Researcher: The binder covers a patch of strands and loops on a DUF2690 domain-containing protein from Streptomyces, where lysines, arginines and aspartates lie among small polar and hydrophobic side chains.

The target is: MFQQNPGINNGVPGDDCTGKDPEAMGCGGEHVTTTSSATVGTTKVEVRYSKTCGAAWARISQAVAGDKVTISAGGATQNGAVKIDKDAYTPMVAAADGTEPKACATLADGTEGCTEQQ

The starting helical minibinder is: QRQYRQELRRYQALFARAQESLEAINRSEDRNSPESRESRRELQQAQRELQVKMARLRQLLAQ

Predicted complex (target, then binder):
């Protein structure tokens, strides 16, 4: 079956993106925006959003192994963790218009912080 | 004095976290990307600020 083509938006509904990898679904790349961010200790957490996919996920960067990250929207939650790299991201949650996704980091030492919602 | 030692240990841990993150950036294939350069700058600035805070706490603990 064909993958999503540039300039064609068919077949990428928000609910079908839940729990899916944003790169594998073609939701990453140039159409992604950061809609909110926060710094937790020396670690950055961001909400990433794809209008094409109607979905959001969280990215954690400037991080260390053992740090964890979550994304929540509309009652759904997805989790990610930093293994051996400097960053990680979660699977997607659906993010319809007016949804305010929230990303939270839990550092290896237990420190927690979340993005602020507007 | 106990509060000062706890706070000093926390700043030392944050400094070490920043160092680990800097080392991971420097090992990555994208270490010279604009994003990595900005992260490195931010982490280095955070480390400088932590050093000032730690120096102050060490002075207080030496009293």
């Amino acid at each position: 079956m064909f993958q999503q083509n540039p300039g064609i938006n068919n077949g990428v509904p928000g609910d079908d993106c839940t729990g899916k990898d944003p790169e594998a679904m073609g939701c990453g790349g140039e159409h992604v925006t950061t809609t909110s961010s926060a710094t937790v200790g020396t670690t950055k957490v961001e909400v990433r959003y794809s209008k094409t996919c109607g979905a959001a996920w969280a990215r954690i960067s400037q991080a260390v192994a053992g740090d964890k990250v979550t994304i929540s929207a509309g009652g759904a939650t997805q989790n990610g963790a930093v293994k051996i790299d400097k960053d990680a991201y979660t699977p997607m949650v659906a993010a319809a218009d007016g949804t305010e996704p929230k990303a939270c980091a839990t550092l290896a030492d237990g420190t927690e912080g979340c993005t602020e919602q507007q | 004095q106990r509060q000062y030692r706890q706070e000093l240990r926390r700043y030392q841990a944050l400094f070490a976290r920043a160092q680990e993150s800097l080392e991971a950036i420097n090992r990555s294939e994208d270490r010279n990307s604009p994003e990595s350069r900005e992260s490195r700058r931010e982490l280095q600035q955070a480390q400088r600020e932590l050093q000032v805070k730690m120096a102050r706490l060490r002075q207080l603990l030496a009293q």

What holds them together?

Modeller: Every structure and effect here comes from a computed prediction, not a measurement. On the binder's first helix, R17 pairs with target D67, while L14 and A18 rest on target G41 and T42. The end of that helix and the following loop gather around target K86. The second helix covers target Q62 and offers glutamates to target K44 and R59. This design is our reference until a mutant beats it.

Researcher: Tell me whether the S21N/I25E mutant gains or loses affinity.

Modeller: It loses predicted affinity. In the first helix, S21 grazes target Q62, A63 and V64, and I25 lies against target K86. The mutant has no reliable pose. Glutamate could in principle pair with lysine, but losing isoleucine's packing or crowding position 21 may cost more.

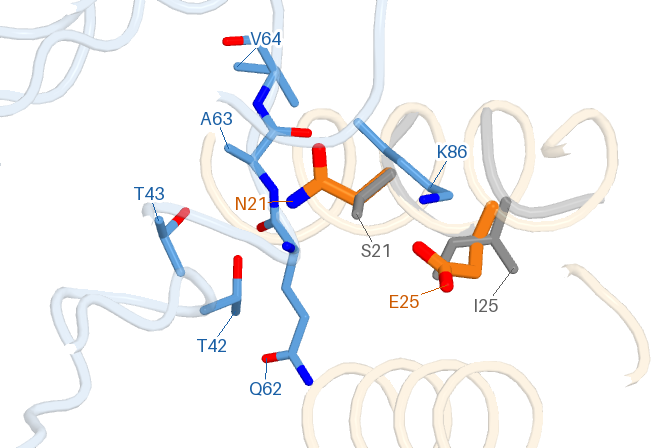
S21N/I25E laid onto the reference pose near target T42, T43, Q62, A63, V64 and K86, with old side chains gray, new ones orange and target residues blue. Throughout, dashed lines are the polar contacts of just the one model drawn; some don't hold up in repeat predictions, and the text doesn't count them.

Researcher: After R10E/A18N, does binding go down?

Modeller: Yes, predicted binding goes down. R10, in the first helix, has no steady target contact, while A18 sits against target T42. Asparagine may be too large or polar there, though the mutant's placement is uncertain and the charge reversal could also matter.

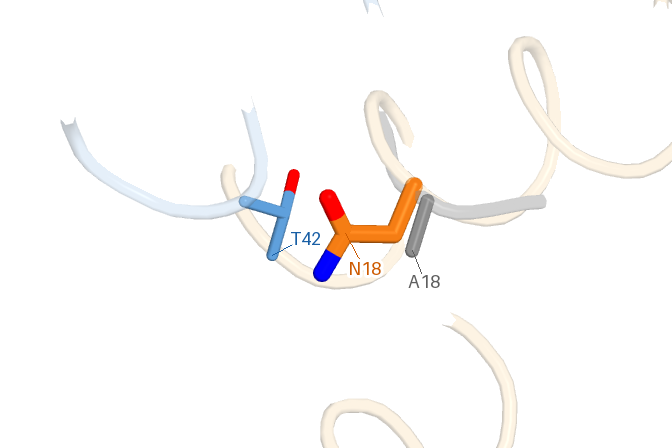
A18N laid onto the reference pose beside target T42.

Researcher: Would L50I/R56E bind less well than the reference?

Modeller: Yes, less well, by prediction. Neither second-helix residue touches the target consistently in the reference, and the mutant cannot be placed with confidence, so contacts don't explain the loss.

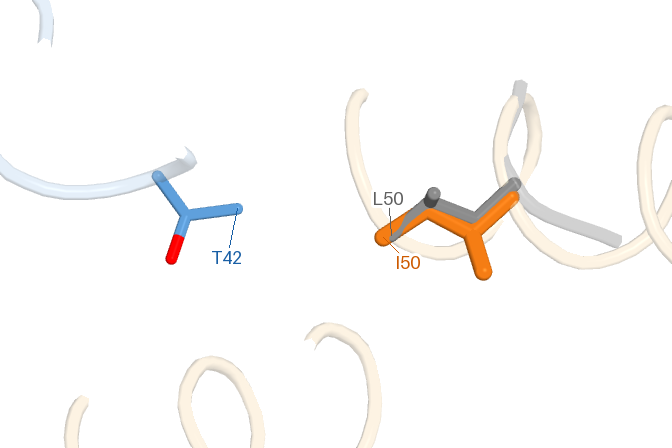
L50I overlaid on the reference pose, with target T42.

Researcher: Does E35K/S36A leave binding intact?

Modeller: No, it impairs modelled binding. In the second helix, E35 forms a salt bridge with target R59, and S36 brushes target K86. The new contacts are uncertain, but lysine would bring a positive charge up to an arginine, a plausible penalty.

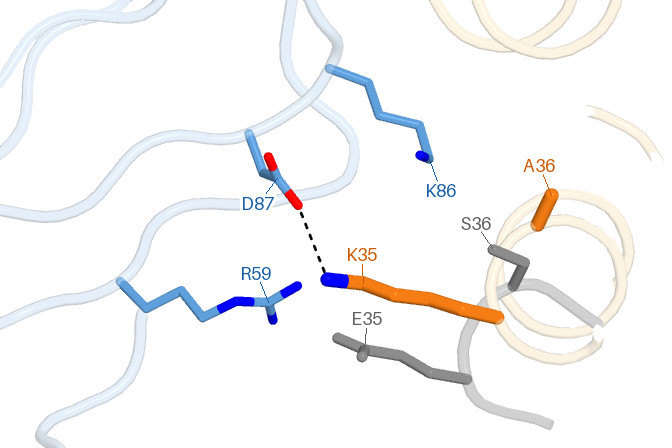
E35K/S36A with target R59, K86 and D87.

Researcher: Is binding better after R10E/A18M, or not?

Modeller: It's predicted to be worse, with no dependable pose. Methionine, like asparagine, may overfill the place where A18 meets target T42. However, both mutants include R10E, so neither isolates position 18.

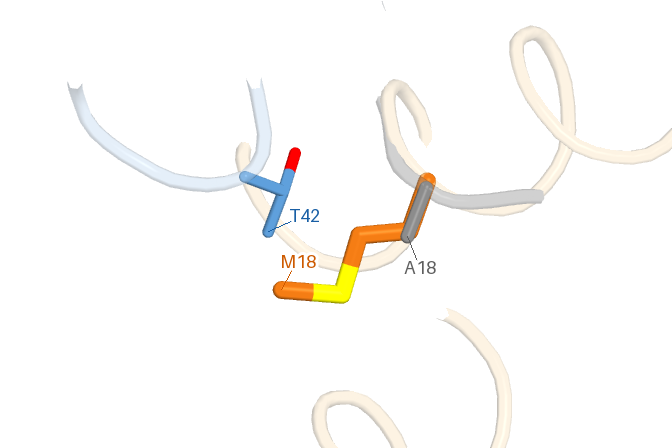
A18M laid onto the reference pose beside target T42.

Researcher: Does R17Y/E42Q gain or lose affinity?

Modeller: It loses computed affinity. Besides pairing with target D67, R17 hydrogen-bonds to target T43 and lies against target V64 and L107. On the second helix, binder E42 pairs with target K44 and hydrogen-bonds to target Q62. The mutant's pose is unresolved, but both replacements are neutral and cannot keep those salt bridges.

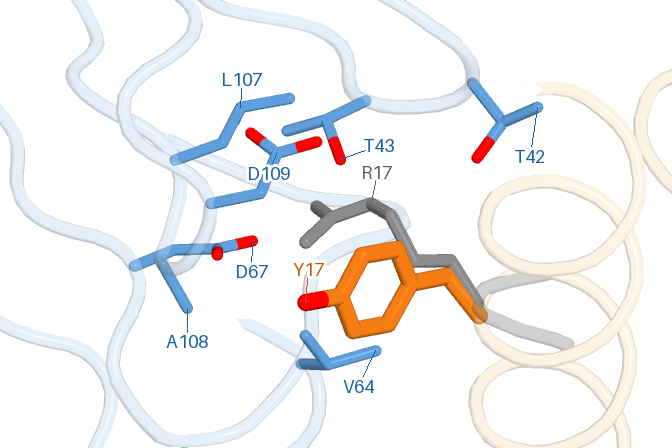
R17Y overlaid on the reference pose near target T43, V64, D67 and L107.

Researcher: Does binding drop with R10H/S21Q?

Modeller: Yes, it is expected to drop, and no clear pose emerges. R10 has no lasting target contact to lose, while S21 sits just against target Q62, A63 and V64. Glutamine may need more room than that allows, though the histidine's part is unknown.

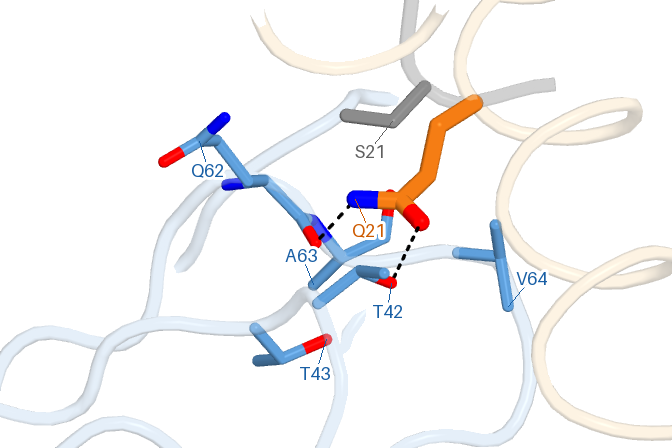
S21Q with target T42, T43, Q62, A63 and V64.

Researcher: Would R17V/I25K bind less well than the reference?

Modeller: Yes, less well in the prediction, with its position unsettled. Valine lacks the reach and charge that R17 offers target D67. Lysine at 25 would also replace a hydrophobic contact on target K86 with a like charge. Either could hurt.

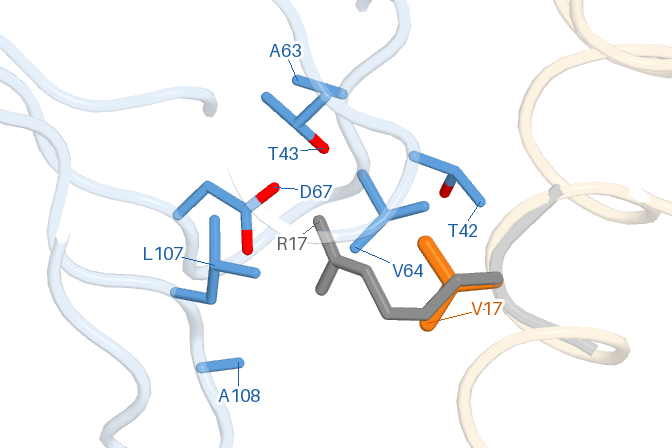
R17V laid onto the reference pose near target T43, V64, D67 and L107.

Researcher: Does L50I/V52R leave binding intact?

Modeller: Yes, and predicted binding improves greatly, so this becomes the reference. Neither second-helix position had a steady target contact. Now I50 just grazes target T42, R52 has no regular partner on the target, and R17 loses its packing against target V64. These contacts don't explain the gain. L50I also appears in the weaker L50I/R56E, so added positive charge might help, but neither mutation is tested alone.

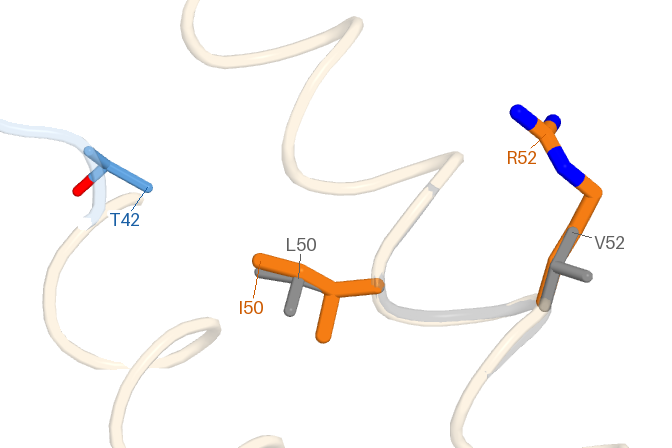
L50I/V52R with target T42.

Researcher: Is binding better after S21T/L43I, or not?

Modeller: No, it's computed to be far worse. In this reference, S21 nestles against target Q62 and hydrogen-bonds to the backbone of target A63. Binder L43, in the second helix, also meets that glutamine. Both replacements branch close to the backbone, which may spoil the fit, though there is no trustworthy pose to show it.

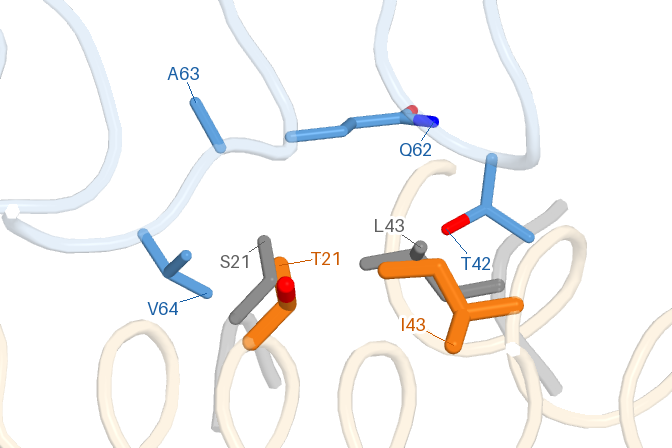
S21T/L43I with target T42, Q62, A63 and V64.

Researcher: Tell me whether E42K/I50V gains or loses affinity.

Modeller: It loses a great deal of predicted affinity and has no settled pose. Valine trims a side chain that only skims target T42. The likelier cause is the reversal at binder E42, where lysine would repel target K44 and might forfeit the hydrogen bond to target Q62.

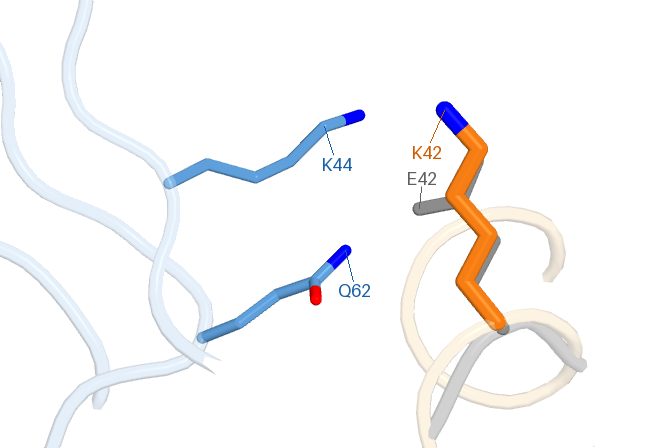
E42K overlaid on the reference pose beside target K44 and Q62.

Researcher: After Q3R/E20R, does binding go down?

Modeller: No, predicted binding goes up sharply, and both first-helix mutations join the reference. Position 3 has no steady target contact before or after. E20 rested on target V64; R20 keeps that contact and also lies against target D85, forming a salt bridge. Elsewhere, A24 gains contact with target D85, and E35 gains a salt bridge to target R48. Swapping a negative charge for a positive one near an aspartate probably helps, although Q3R may contribute.

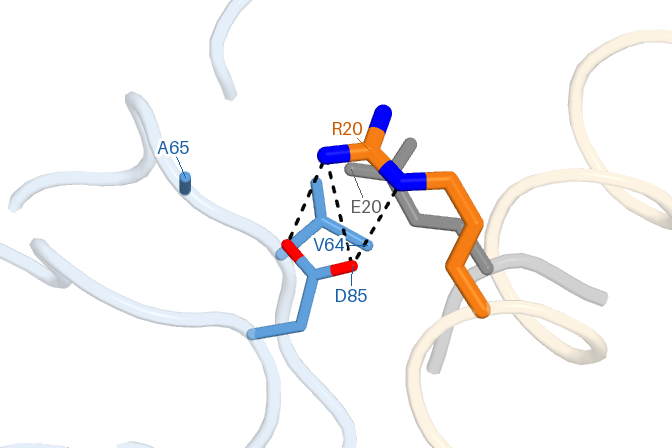
E20R with target V64, A65 and D85.

Researcher: Would S21V/D30V bind less well than this reference?

Modeller: Yes, far less well, as modelled. Valine has no hydroxyl to offer the backbone of target A63 at position 21, and no charge to keep the salt bridge from binder loop residue D30 to target K86. Either loss could matter, and the mutant's arrangement is uncertain.

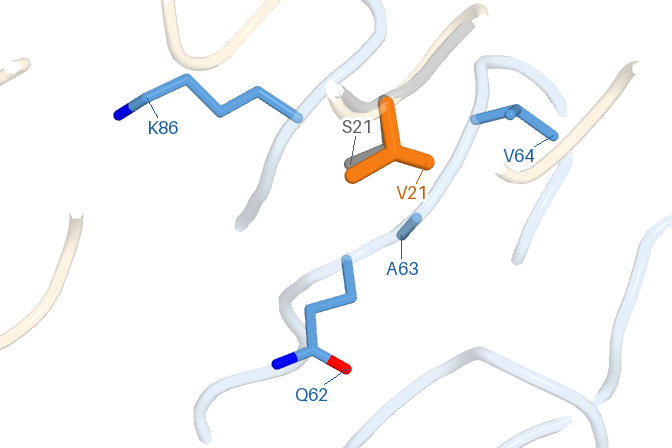
S21V laid onto the reference pose near target Q62, A63, V64 and K86.

Researcher: Does R17G/R20I leave binding intact?

Modeller: No, it severely impairs predicted binding, leaving no reliable pose. The arginines that pair with target D67 and D85 are both gone. Glycine also has no side chain to lay against target V64 and L107, and it may loosen the helix.

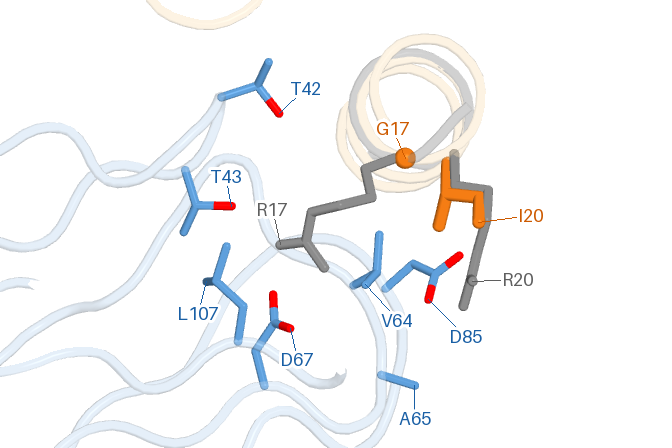
R17G/R20I overlaid on the reference pose near target T43, V64, D67, D85 and L107.

Researcher: Is binding better after L14I/R17K, or not?

Modeller: It's expected to be far worse. Isoleucine reshapes the side chain resting on target G41. Lysine keeps the charge at 17 but lacks arginine's broad guanidinium group, which may be needed to engage target T43 and D67 together. Without a clear pose or separate mutants, the cause stays open.

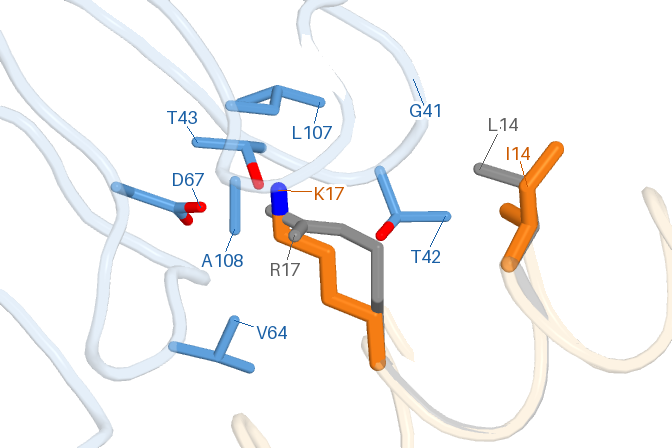
L14I/R17K laid onto the reference pose near target G41, T43, V64, D67 and L107.

Researcher: Does A18G/L43M gain or lose affinity?

Modeller: It loses heavily in computed affinity. G18 hardly reaches target T42, where alanine packed, while M43 still lies against target Q62. Other contacts disappear too: binder A24 with target K86, the E35 salt bridge to target R48, and the E42 hydrogen bond to target Q62. That suggests a local change in packing or helix stiffness can disturb the wider interface.

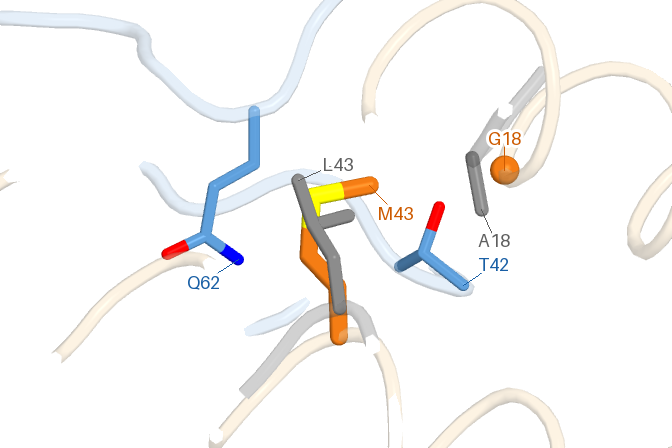
A18G/L43M with target T42 and Q62.

Researcher: Does binding fall after A24F/E35N?

Modeller: Yes, it falls steeply in the prediction. A24, in the first helix, fits against target D85 and K86, where a phenyl ring may be too bulky. Neutral asparagine cannot replace the salt bridges from E35 to target R48 and R59. Where the mutant sits is unclear.

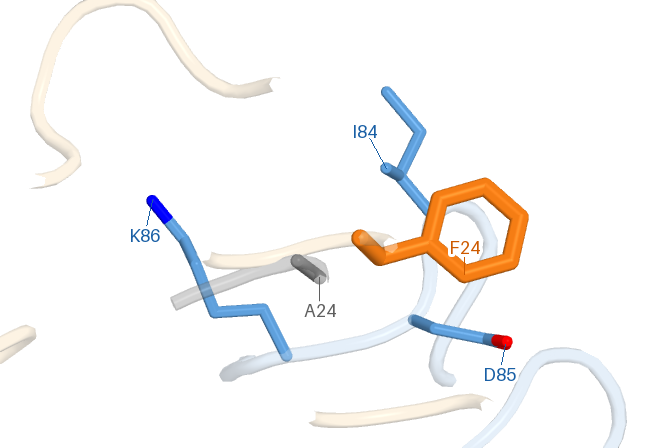
A24F with target I84, D85 and K86.

Researcher: Would S21W/E35Y bind less well than the reference?

Modeller: Yes, it is predicted to bind far less well, with no firm placement. Tryptophan probably cannot fit where serine meets target Q62 and A63, and tyrosine removes the negative charge facing target R48 and R59.

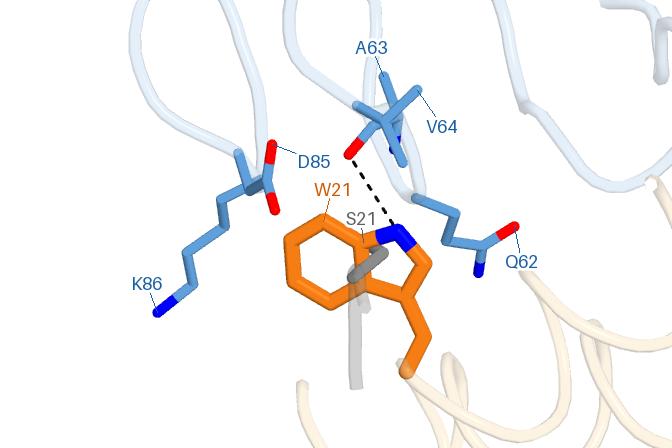
S21W with target Q62, A63, V64, D85 and K86.

Researcher: Does L14A/R20K leave binding intact?

Modeller: No, modelled binding is badly impaired, and the pose is uncertain. Alanine may fall short of target G41, which leucine reaches. Lysine stays positive but may not match the way R20 lies across target V64 and pairs with target D85.

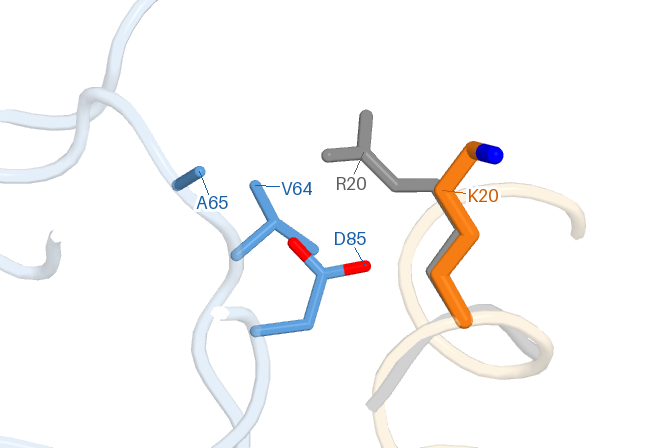
R20K overlaid on the reference pose near target V64, A65 and D85.

Researcher: Which design comes out best overall?

Modeller: The one carrying Q3R/E20R/L50I/V52R. It has a confidently modelled interface and is predicted to bind far better than the start.

Its sequence is: QRRYRQELRRYQALFARAQRSLEAINRSEDRNSPESRESRRELQQAQREIQRKMARLRQLLAQ

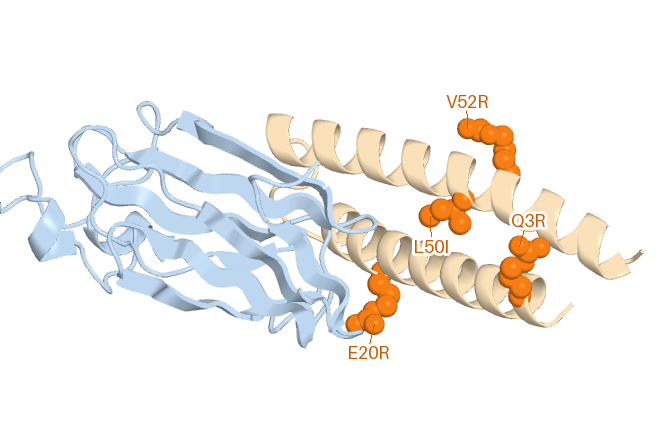
The whole final complex, with the target pale blue, the binder pale orange and side chains that differ from the start as orange spheres.

Researcher: What does this target want from a binder?

Modeller: The predictions favor charges matched to each part of the surface. On the first helix, that means arginines at 17 and 20, facing target D67 and D85 while lying against target V64. In the loop and second helix, it means acids: D30 for target K86, E35 for target R48 and R59, and E38 and E42 for target K44.

They also favor small side chains where the first helix comes close, namely A18, A24 and S21, with its hydrogen bond to the target backbone. Hydrophobic L14, I25 and L43 cover target G41, K86 and Q62 respectively, and binder S39 hydrogen-bonds to that glutamine. I50 and R52 are favored together, for reasons the contacts don't reveal.

Because the mutations come in pairs, preferences at single positions are inferences. With that limit, the predictions argue against removing or reversing the paired charges, enlarging the small residues, or putting glycine in the first helix. Even mutants that swap an interface arginine for lysine fare poorly, so shape appears to matter along with charge.